Client: The target is an ABC transporter ATP-binding protein from Bacillus, or possibly one domain of it: MLKVDGISKQYNKKTVVDNITFNVEKNRILGIIGPNGSGKTTTLQMITGIVNIEQGDCTYEDISLKKNPQKYKRKIAFIADDLNLYENLLGKEYVDFICKLWGAKNNYREKMRELAQMLNMVEQLDSFISTYSKGMKQKIAFIAALSHEPNLLILDEPFNGLDPETLINLKEFLIDYSRKGNSVIFSSHLLDTVEKICTDIIMIKDGKVVYESSVNQTNQKEFIEIEQLYNNLLNERG

The starting minibinder is: MSQAEREFEALLKEIRDAAADPNFTDEEAERIVNEIFEFLKKYPRFAYEILMDAAESSDKYVLMLGKKPPI

Modelled complex:
Amino acid sequence: MLKVDGISKQYNKKTVVDNITFNVEKNRILGIIGPNGSGKTTTLQMITGIVNIEQGDCTYEDISLKKNPQKYKRKIAFIADDLNLYENLLGKEYVDFICKLWGAKNNYREKMRELAQMLNMVEQLDSFISTYSKGMKQKIAFIAALSHEPNLLILDEPFNGLDPETLINLKEFLIDYSRKGNSVIFSSHLLDTVEKICTDIIMIKDGKVVYESSVNQTNQKEFIEIEQLYNNLLNERG
Amino acid sequence: MSQAEREFEALLKEIRDAAADPNFTDEEAERIVNEIFEFLKKYPRFAYEILMDAAESSDKYVLMLGKKPPI
């Protein structure tokens, strides 16, 4: 279980994340929704330890990010919104680098090959990322993030701009990953994505959680109410 | 030795020397990571070798590399 406890961050005296608190249990997929600039990306970056937490802390199964950051980071993985920087690496070289950054065990290459087989990326491990389609770039990002065997996967806008086949494959992968006792957090500004995959939702506006609920994907009335609340949040002054 | 290889060796030395300095700061690590990315715009074939060397040299480079993926 992830516990996010009162985390805050300021840039240039402006509060970007303001006392955000929530939990994510095993087997859950949390969608974080909100408008661009609401603090979603910064919140994810704080949970991963990429951005320093000025107030509060994150704990994964009693491992504190502040007290034991290396042990905490071994439990999580992060997939950012954009991969364009690493196009001069082979797929397998990108996996090596990401696993080094996140402190993977020495046997991560076996996991890499398993994931590549599942995602039909085995031959592409020996190809430069510059030759990849956008869907293949997203797949290699998943392979790299999961090769160090995290229990919590954190994704920033993971479905943006993907073709329908890749979207279906990645959604099915995330559902299977969560069913194995793992947890997922992803950000989106698109409620349609949240509707189809998430077990839980939070809405963020102006760096604060403004709504939190468990989601029953078969309850159409509940989801209509969530859509109305989100649309009102997007149109704060209207 | 080519110009690219001379620049590569000089940058590797800078990476390692800074990491060995007991006064090595986050600000210096950020500056050197930016130099790595500028070098890779000119000579992208060194990407794997220099990125892995930096990540092995200091946790400060690991932090900065995790923040800014500009190539």

Consultant: Every structure and binding effect discussed here is computed, not measured.

Client: What happens with glutamine in place of the binder's Met52?

Consultant: This candidate ranks far worse than the starting design. Met52, in helix 3, rests against the target's Phe97 and Lys100, whereas the glutamine version has no reliable docked position. A polar amide is probably a poor substitute for a flexible, greasy side chain beside an aromatic ring.

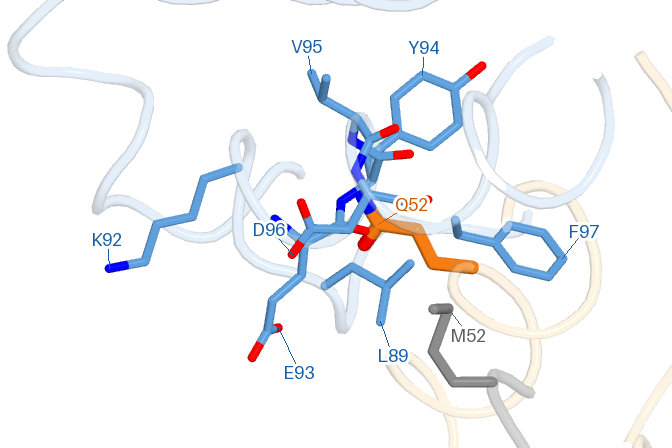
Glutamine in place of Met52 is overlaid on the earlier pose near the target's Asp96 and Phe97, with the old side chain gray, the new one orange and target residues blue. Here and below, any dashes link polar atoms that lie close in one sampled model; the discussion ignores those that don't recur across predictions.

Client: And aspartate in place of Tyr48, in the same helix?

Consultant: That is expected to reduce affinity sharply. Tyr48 lies against the target's Glu93 and Asp96 and hydrogen-bonds to Asp96. With aspartate, the binding geometry becomes uncertain. Removing the ring and bringing a negative charge toward acidic residues could both contribute. The starting design remains the running best.

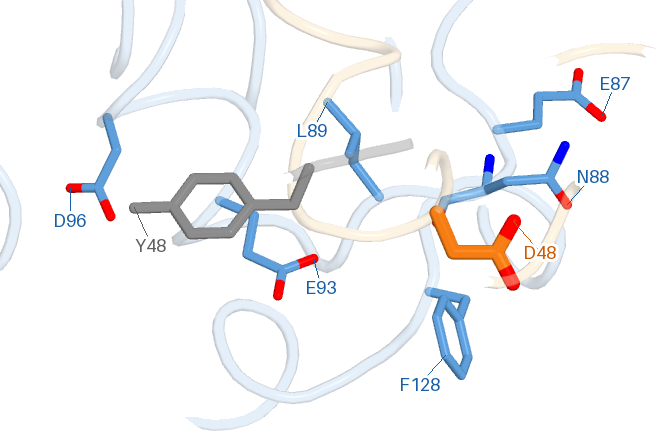
Aspartate in place of Tyr48 is overlaid on the earlier pose near the target's Glu93 and Asp96.

Client: What about leucine in place of Pro70, in the binder's terminal loop?

Consultant: It ranks better and becomes the running best. Pro70 has no consistent partner, while Leu70 meets the target's Tyr86, although the binder's Glu56 loses contact with the target's Lys100. The benefit may come from the new contact or simply from freeing the backbone of proline's constraint.

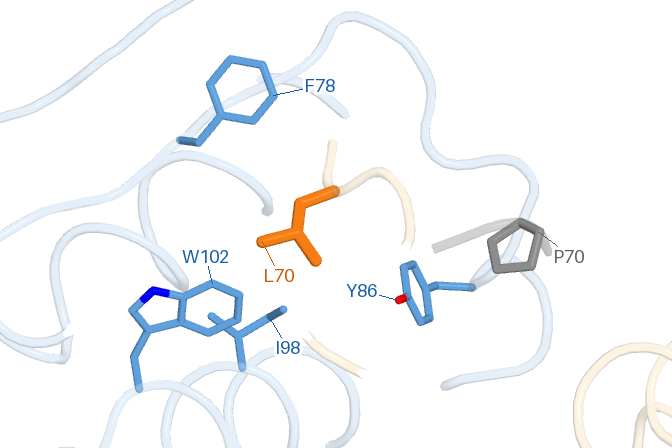
Leucine in place of Pro70 is shown near the target's Phe78 and Tyr86, with the old binder overlaid on the new pose.

Client: Keeping Leu70, how does leucine in place of the binder's Pro69 fare?

Consultant: It is expected to enhance affinity greatly, and this candidate becomes the running best. Pro69, at the end of helix 4, only grazes the target's Leu85 and Tyr86, but Leu69 reaches Phe97. Elsewhere, the binder's Leu40 and Ala47 gain contact with the target's Tyr86, and its Val62 with Trp102, while its Ala55 leaves Lys100. A longer hydrophobic side chain and a more adaptable backbone plausibly let the whole face settle against these aromatic residues.

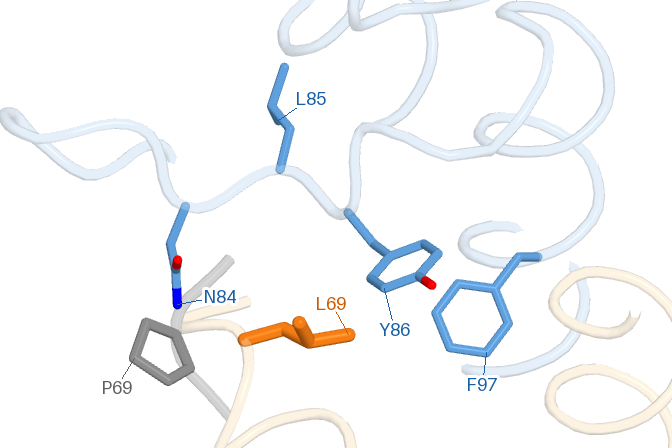
Leucine in place of Pro69 is shown with the target's Leu85, Tyr86 and Phe97.

Client: With both leucines carried forward, what does lysine in place of Leu70 do?

Consultant: The ranking is about the same. In the running best, Leu70 now sits against the target's Ile50, and lysine does likewise. Its hydrocarbon stem can presumably supply that contact while the charged tip stays in water. Leu70 is retained.

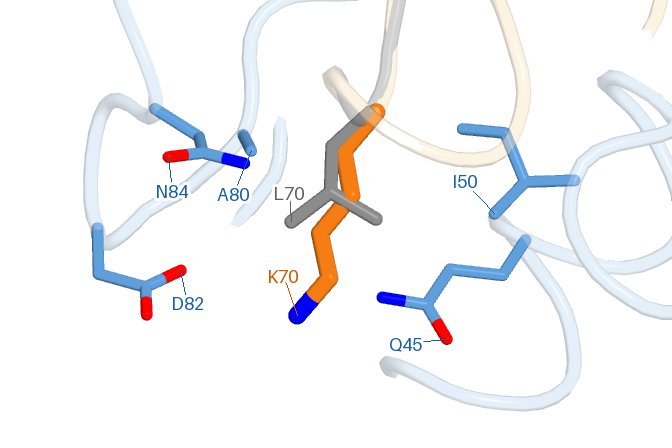
Lysine in place of Leu70 is shown near the target's Gln45, Ile50 and Asn84.

Client: How about glutamine in place of Leu65, in helix 4?

Consultant: A large reduction in affinity is expected. Leu65 touches the target's Phe97 and Leu101, and glutamine keeps only Phe97. The binder's Val62 and Leu63 also lose the target's Trp102 and Pro69, respectively, and its Lys67 no longer hydrogen-bonds to Asn52. This suggests that a polar group on the hydrophobic patch unsettles much of the helix.

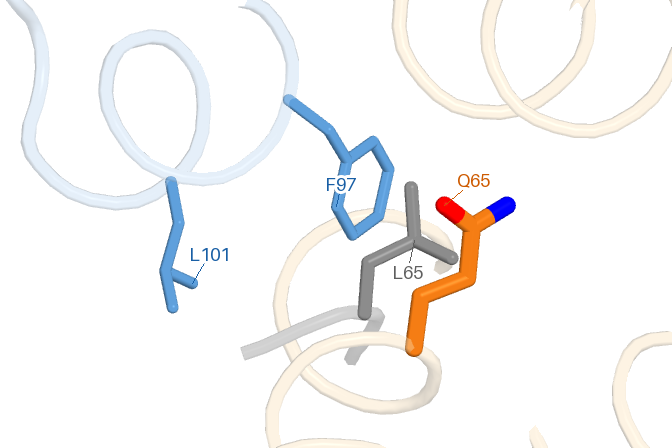
Glutamine in place of Leu65 is shown with the target's Phe97 and Leu101.

Client: What does phenylalanine in place of the binder's Val62 bring?

Consultant: It ranks far worse than the running best. Val62, in helix 4, nestles against the target's Leu101 and Trp102. Phenylalanine keeps these and adds Gln70, Lys73 and Arg74, and new contacts appear elsewhere, including a salt bridge from the binder's Asp59 to Arg74. However, the binder's Tyr48 loses its hydrogen bond to the target's Asp96, Met52 leaves that same residue, and Leu65 leaves Phe97. The bulky ring seems to shift the binder, gaining peripheral contacts at the expense of central ones.

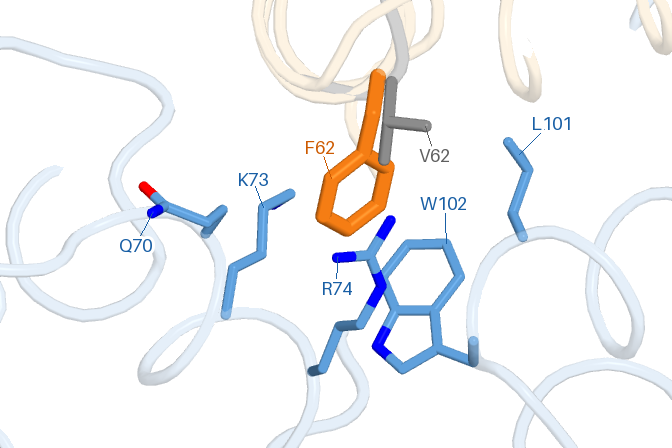
Phenylalanine in place of Val62 is shown with the target's Gln70, Lys73, Arg74, Leu101 and Trp102.

Client: And isoleucine in place of Leu40, in the binder's helix 2?

Consultant: Predicted affinity is essentially unchanged, so Leu40 stays. Both side chains lean on the target's Tyr86. They share a size and a hydrophobic character, and the position of the branch appears to matter little here.

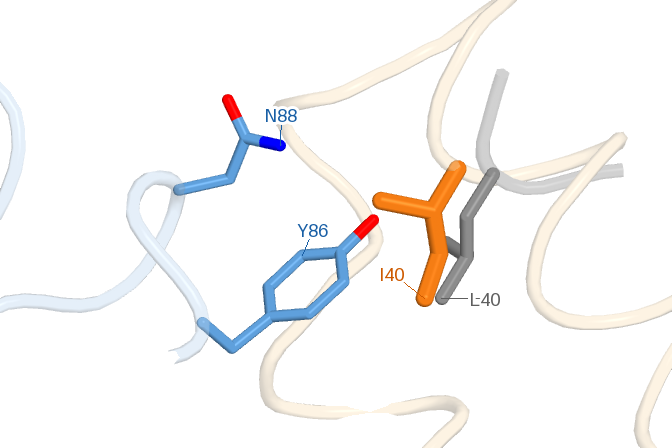
Isoleucine in place of Leu40 is shown with the target's Tyr86 and Asn88.

Client: What is the effect of tyrosine in place of the binder's Leu70?

Consultant: It ranks level with the running best and is not adopted. Tyrosine keeps leucine's contact with the target's Ile50 and extends to Gln45 and Asn84. There is apparently room for a ring, but touching those polar neighbours brings no predicted advantage.

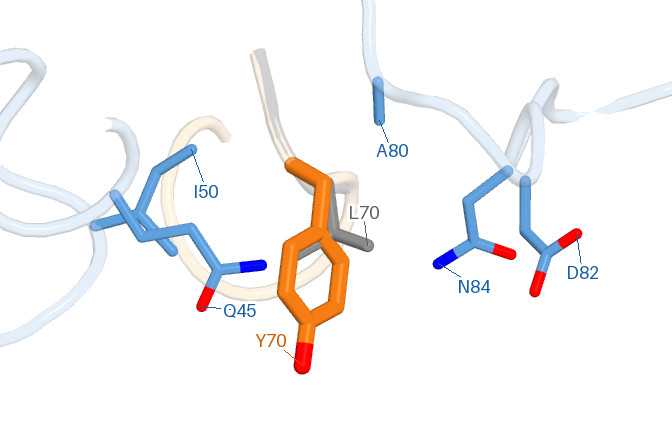
Tyrosine in place of Leu70 is shown with the target's Gln45, Ile50 and Asn84.

Client: And valine in place of Leu70?

Consultant: No real shift in affinity is expected. The shorter side chain trades the target's Ile50 for Phe78, and the binder's Ile71 comes away from the target's Leu101. The tail seems able to rearrange at little cost.

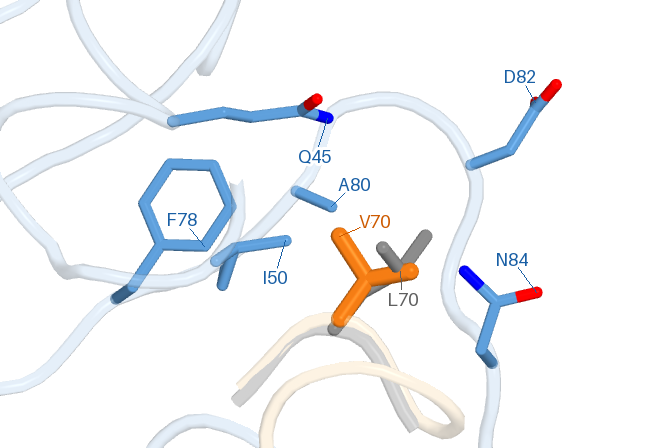
Valine in place of Leu70 is shown near the target's Ile50 and Phe78.

Client: How does threonine in place of Leu70 compare?

Consultant: It ranks about even with the running best. Like valine, it moves from the target's Ile50 to Phe78, and the binder's Ile71 loses the target's Leu101. Threonine has roughly valine's shape with a hydroxyl replacing a methyl, so modest polarity looks acceptable here.

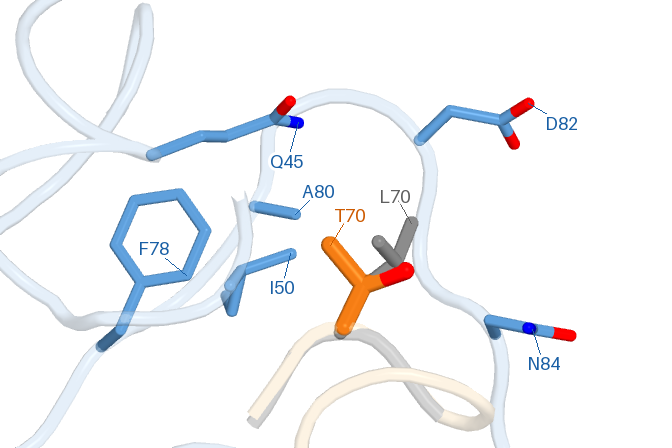
Threonine in place of Leu70 is shown near the target's Ile50 and Phe78.

Client: What about glycine in place of Leu70?

Consultant: Expected affinity holds about steady. Glycine only brushes the target's Ile50 and Phe78, and the binder's Ile71 again parts from the target's Leu101. Since the side chain can go altogether, the earlier gain at this position may owe more to removing proline than to adding leucine, though that gain came with Pro69 still in the binder. Leu70 stays.

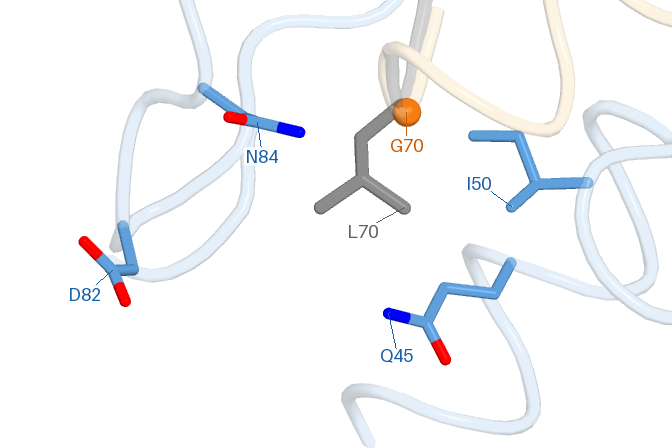
Glycine in place of Leu70 is shown near the target's Gln45 and Ile50.

Client: What follows from leucine in place of Glu56, in helix 3?

Consultant: That candidate ranks worse. In the running best, the binder's Glu56 lies against the target's Lys100 and forms a salt bridge with it. Leucine cannot pair with the charge and hardly reaches the lysine, which likely explains the decline.

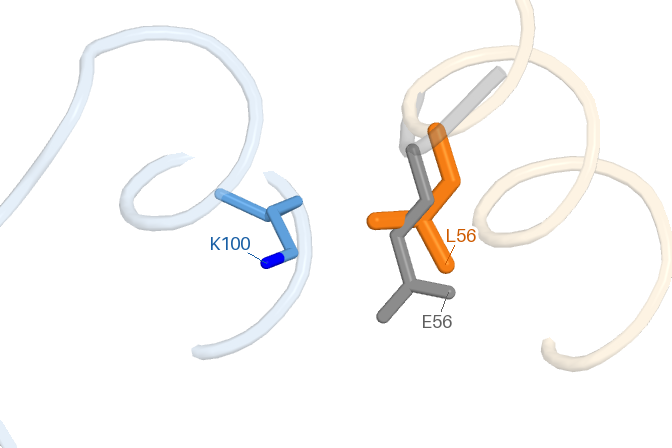
Leucine in place of Glu56 is shown with the target's Lys100.

Client: And methionine in place of the binder's Leu40?

Consultant: The ranking scarcely moves, and leucine is kept. Methionine preserves the contact with the target's Tyr86 and adds a backbone hydrogen bond to it. Meanwhile, the binder's Phe37 loses Tyr86 and its Tyr48 loses the target's Leu89. These differences may offset each other, or each may simply be minor.

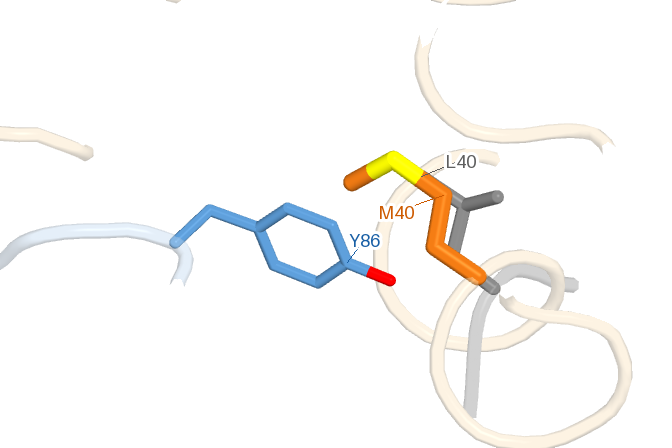
Methionine in place of Leu40 is shown with the target's Tyr86.

Client: How does tyrosine in place of Leu51, in helix 3, turn out?

Consultant: It is expected to reduce affinity substantially. Either side chain touches the target's Phe97, but with tyrosine the binder's Phe37, Leu40 and Ala47 all lose the target's Tyr86, which its Leu69 picks up instead. The larger, hydroxyl-bearing ring probably crowds the space and disrupts the fit around Tyr86.

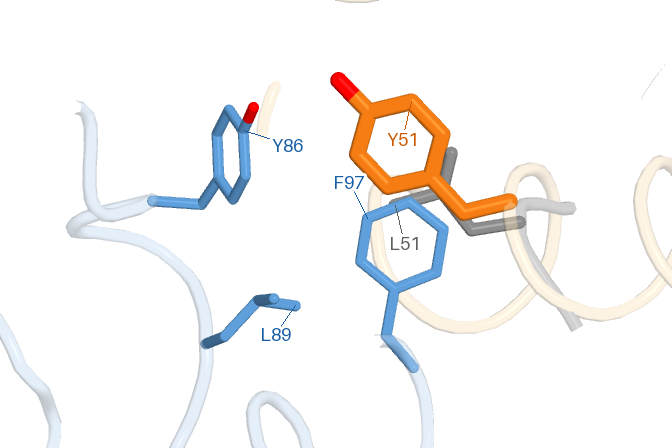
Tyrosine in place of Leu51 is shown with the target's Tyr86, Leu89 and Phe97.

Client: What about glutamine in place of the binder's Leu70?

Consultant: It ranks much the same, leaving the running best as it is. Glutamine sits against the target's Ile50 just as leucine does. This loop position probably remains exposed enough for an amide to stay hydrated.

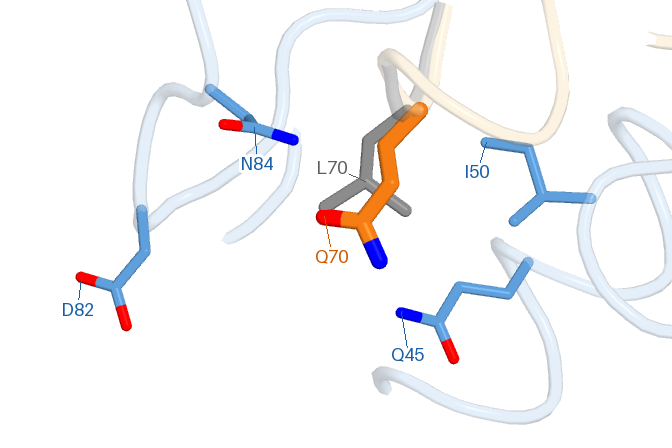
Glutamine in place of Leu70 is shown near the target's Gln45, Ile50 and Asn84.

Client: And alanine in place of the binder's Tyr48?

Consultant: A reduction in affinity is expected. In the running best, Tyr48 spans the target's Leu89, Glu93 and Asp96 and hydrogen-bonds to Asp96, while alanine retains only Glu93. The setback is milder than aspartate's in the starting design. That fits the idea that losing the ring and hydroxyl is costly and a negative charge adds to the cost, though the backgrounds differ.

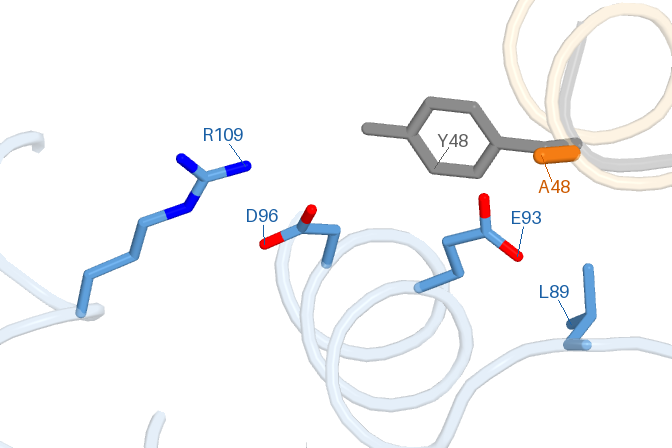
Alanine in place of Tyr48 is shown with the target's Leu89, Glu93 and Asp96.

Client: Which design comes out best overall?

Consultant: The one with leucine in place of both Pro69 and Pro70. It ranks far better than the starting design, and its interface is predicted with confidence.

Its sequence is: MSQAEREFEALLKEIRDAAADPNFTDEEAERIVNEIFEFLKKYPRFAYEILMDAAESSDKYVLMLGKKLLI

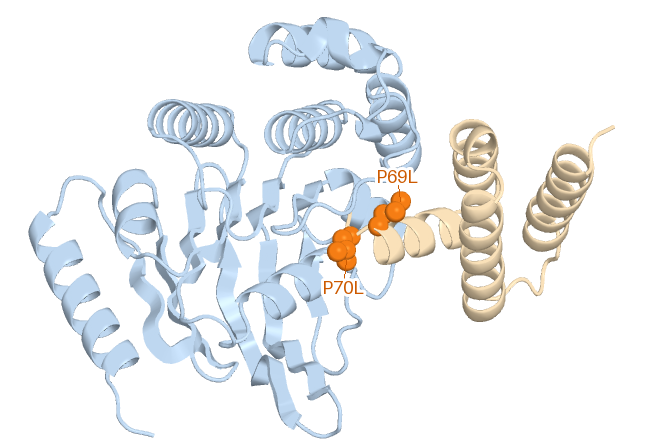
The whole final complex is shown with the target pale blue, the binder pale orange and the side chains that differ from the start as orange spheres.

Client: So what does this target want from a binder?

Consultant: The predictions favor a close hydrophobic fit over the target's Tyr86, Phe97, Leu101 and Trp102. The binder's Leu51, Met52, Leu65 and Leu69 gather around Phe97, and its compact Val62 meets Leu101 and Trp102. Its Phe37, Leu40 and Ala47 cover Tyr86, with leucine, isoleucine and methionine about equally suitable at position 40.

Beside that patch, the predictions favor tyrosine at binder position 48, to lie across the target's Leu89 and Glu93 and hydrogen-bond to Asp96, and glutamate at position 56, to pair with Lys100. Binder position 70 is permissive, accepting small, polar, positively charged and aromatic residues once Leu69 is present.

On these predictions, the things to avoid are proline at binder positions 69 and 70, polar glutamine at 52 or 65, bulky rings at 51 or 62, a small or acidic residue at 48, and giving up the charge pair at 56. Extra contacts at the rim are not expected to make up for a disturbed center.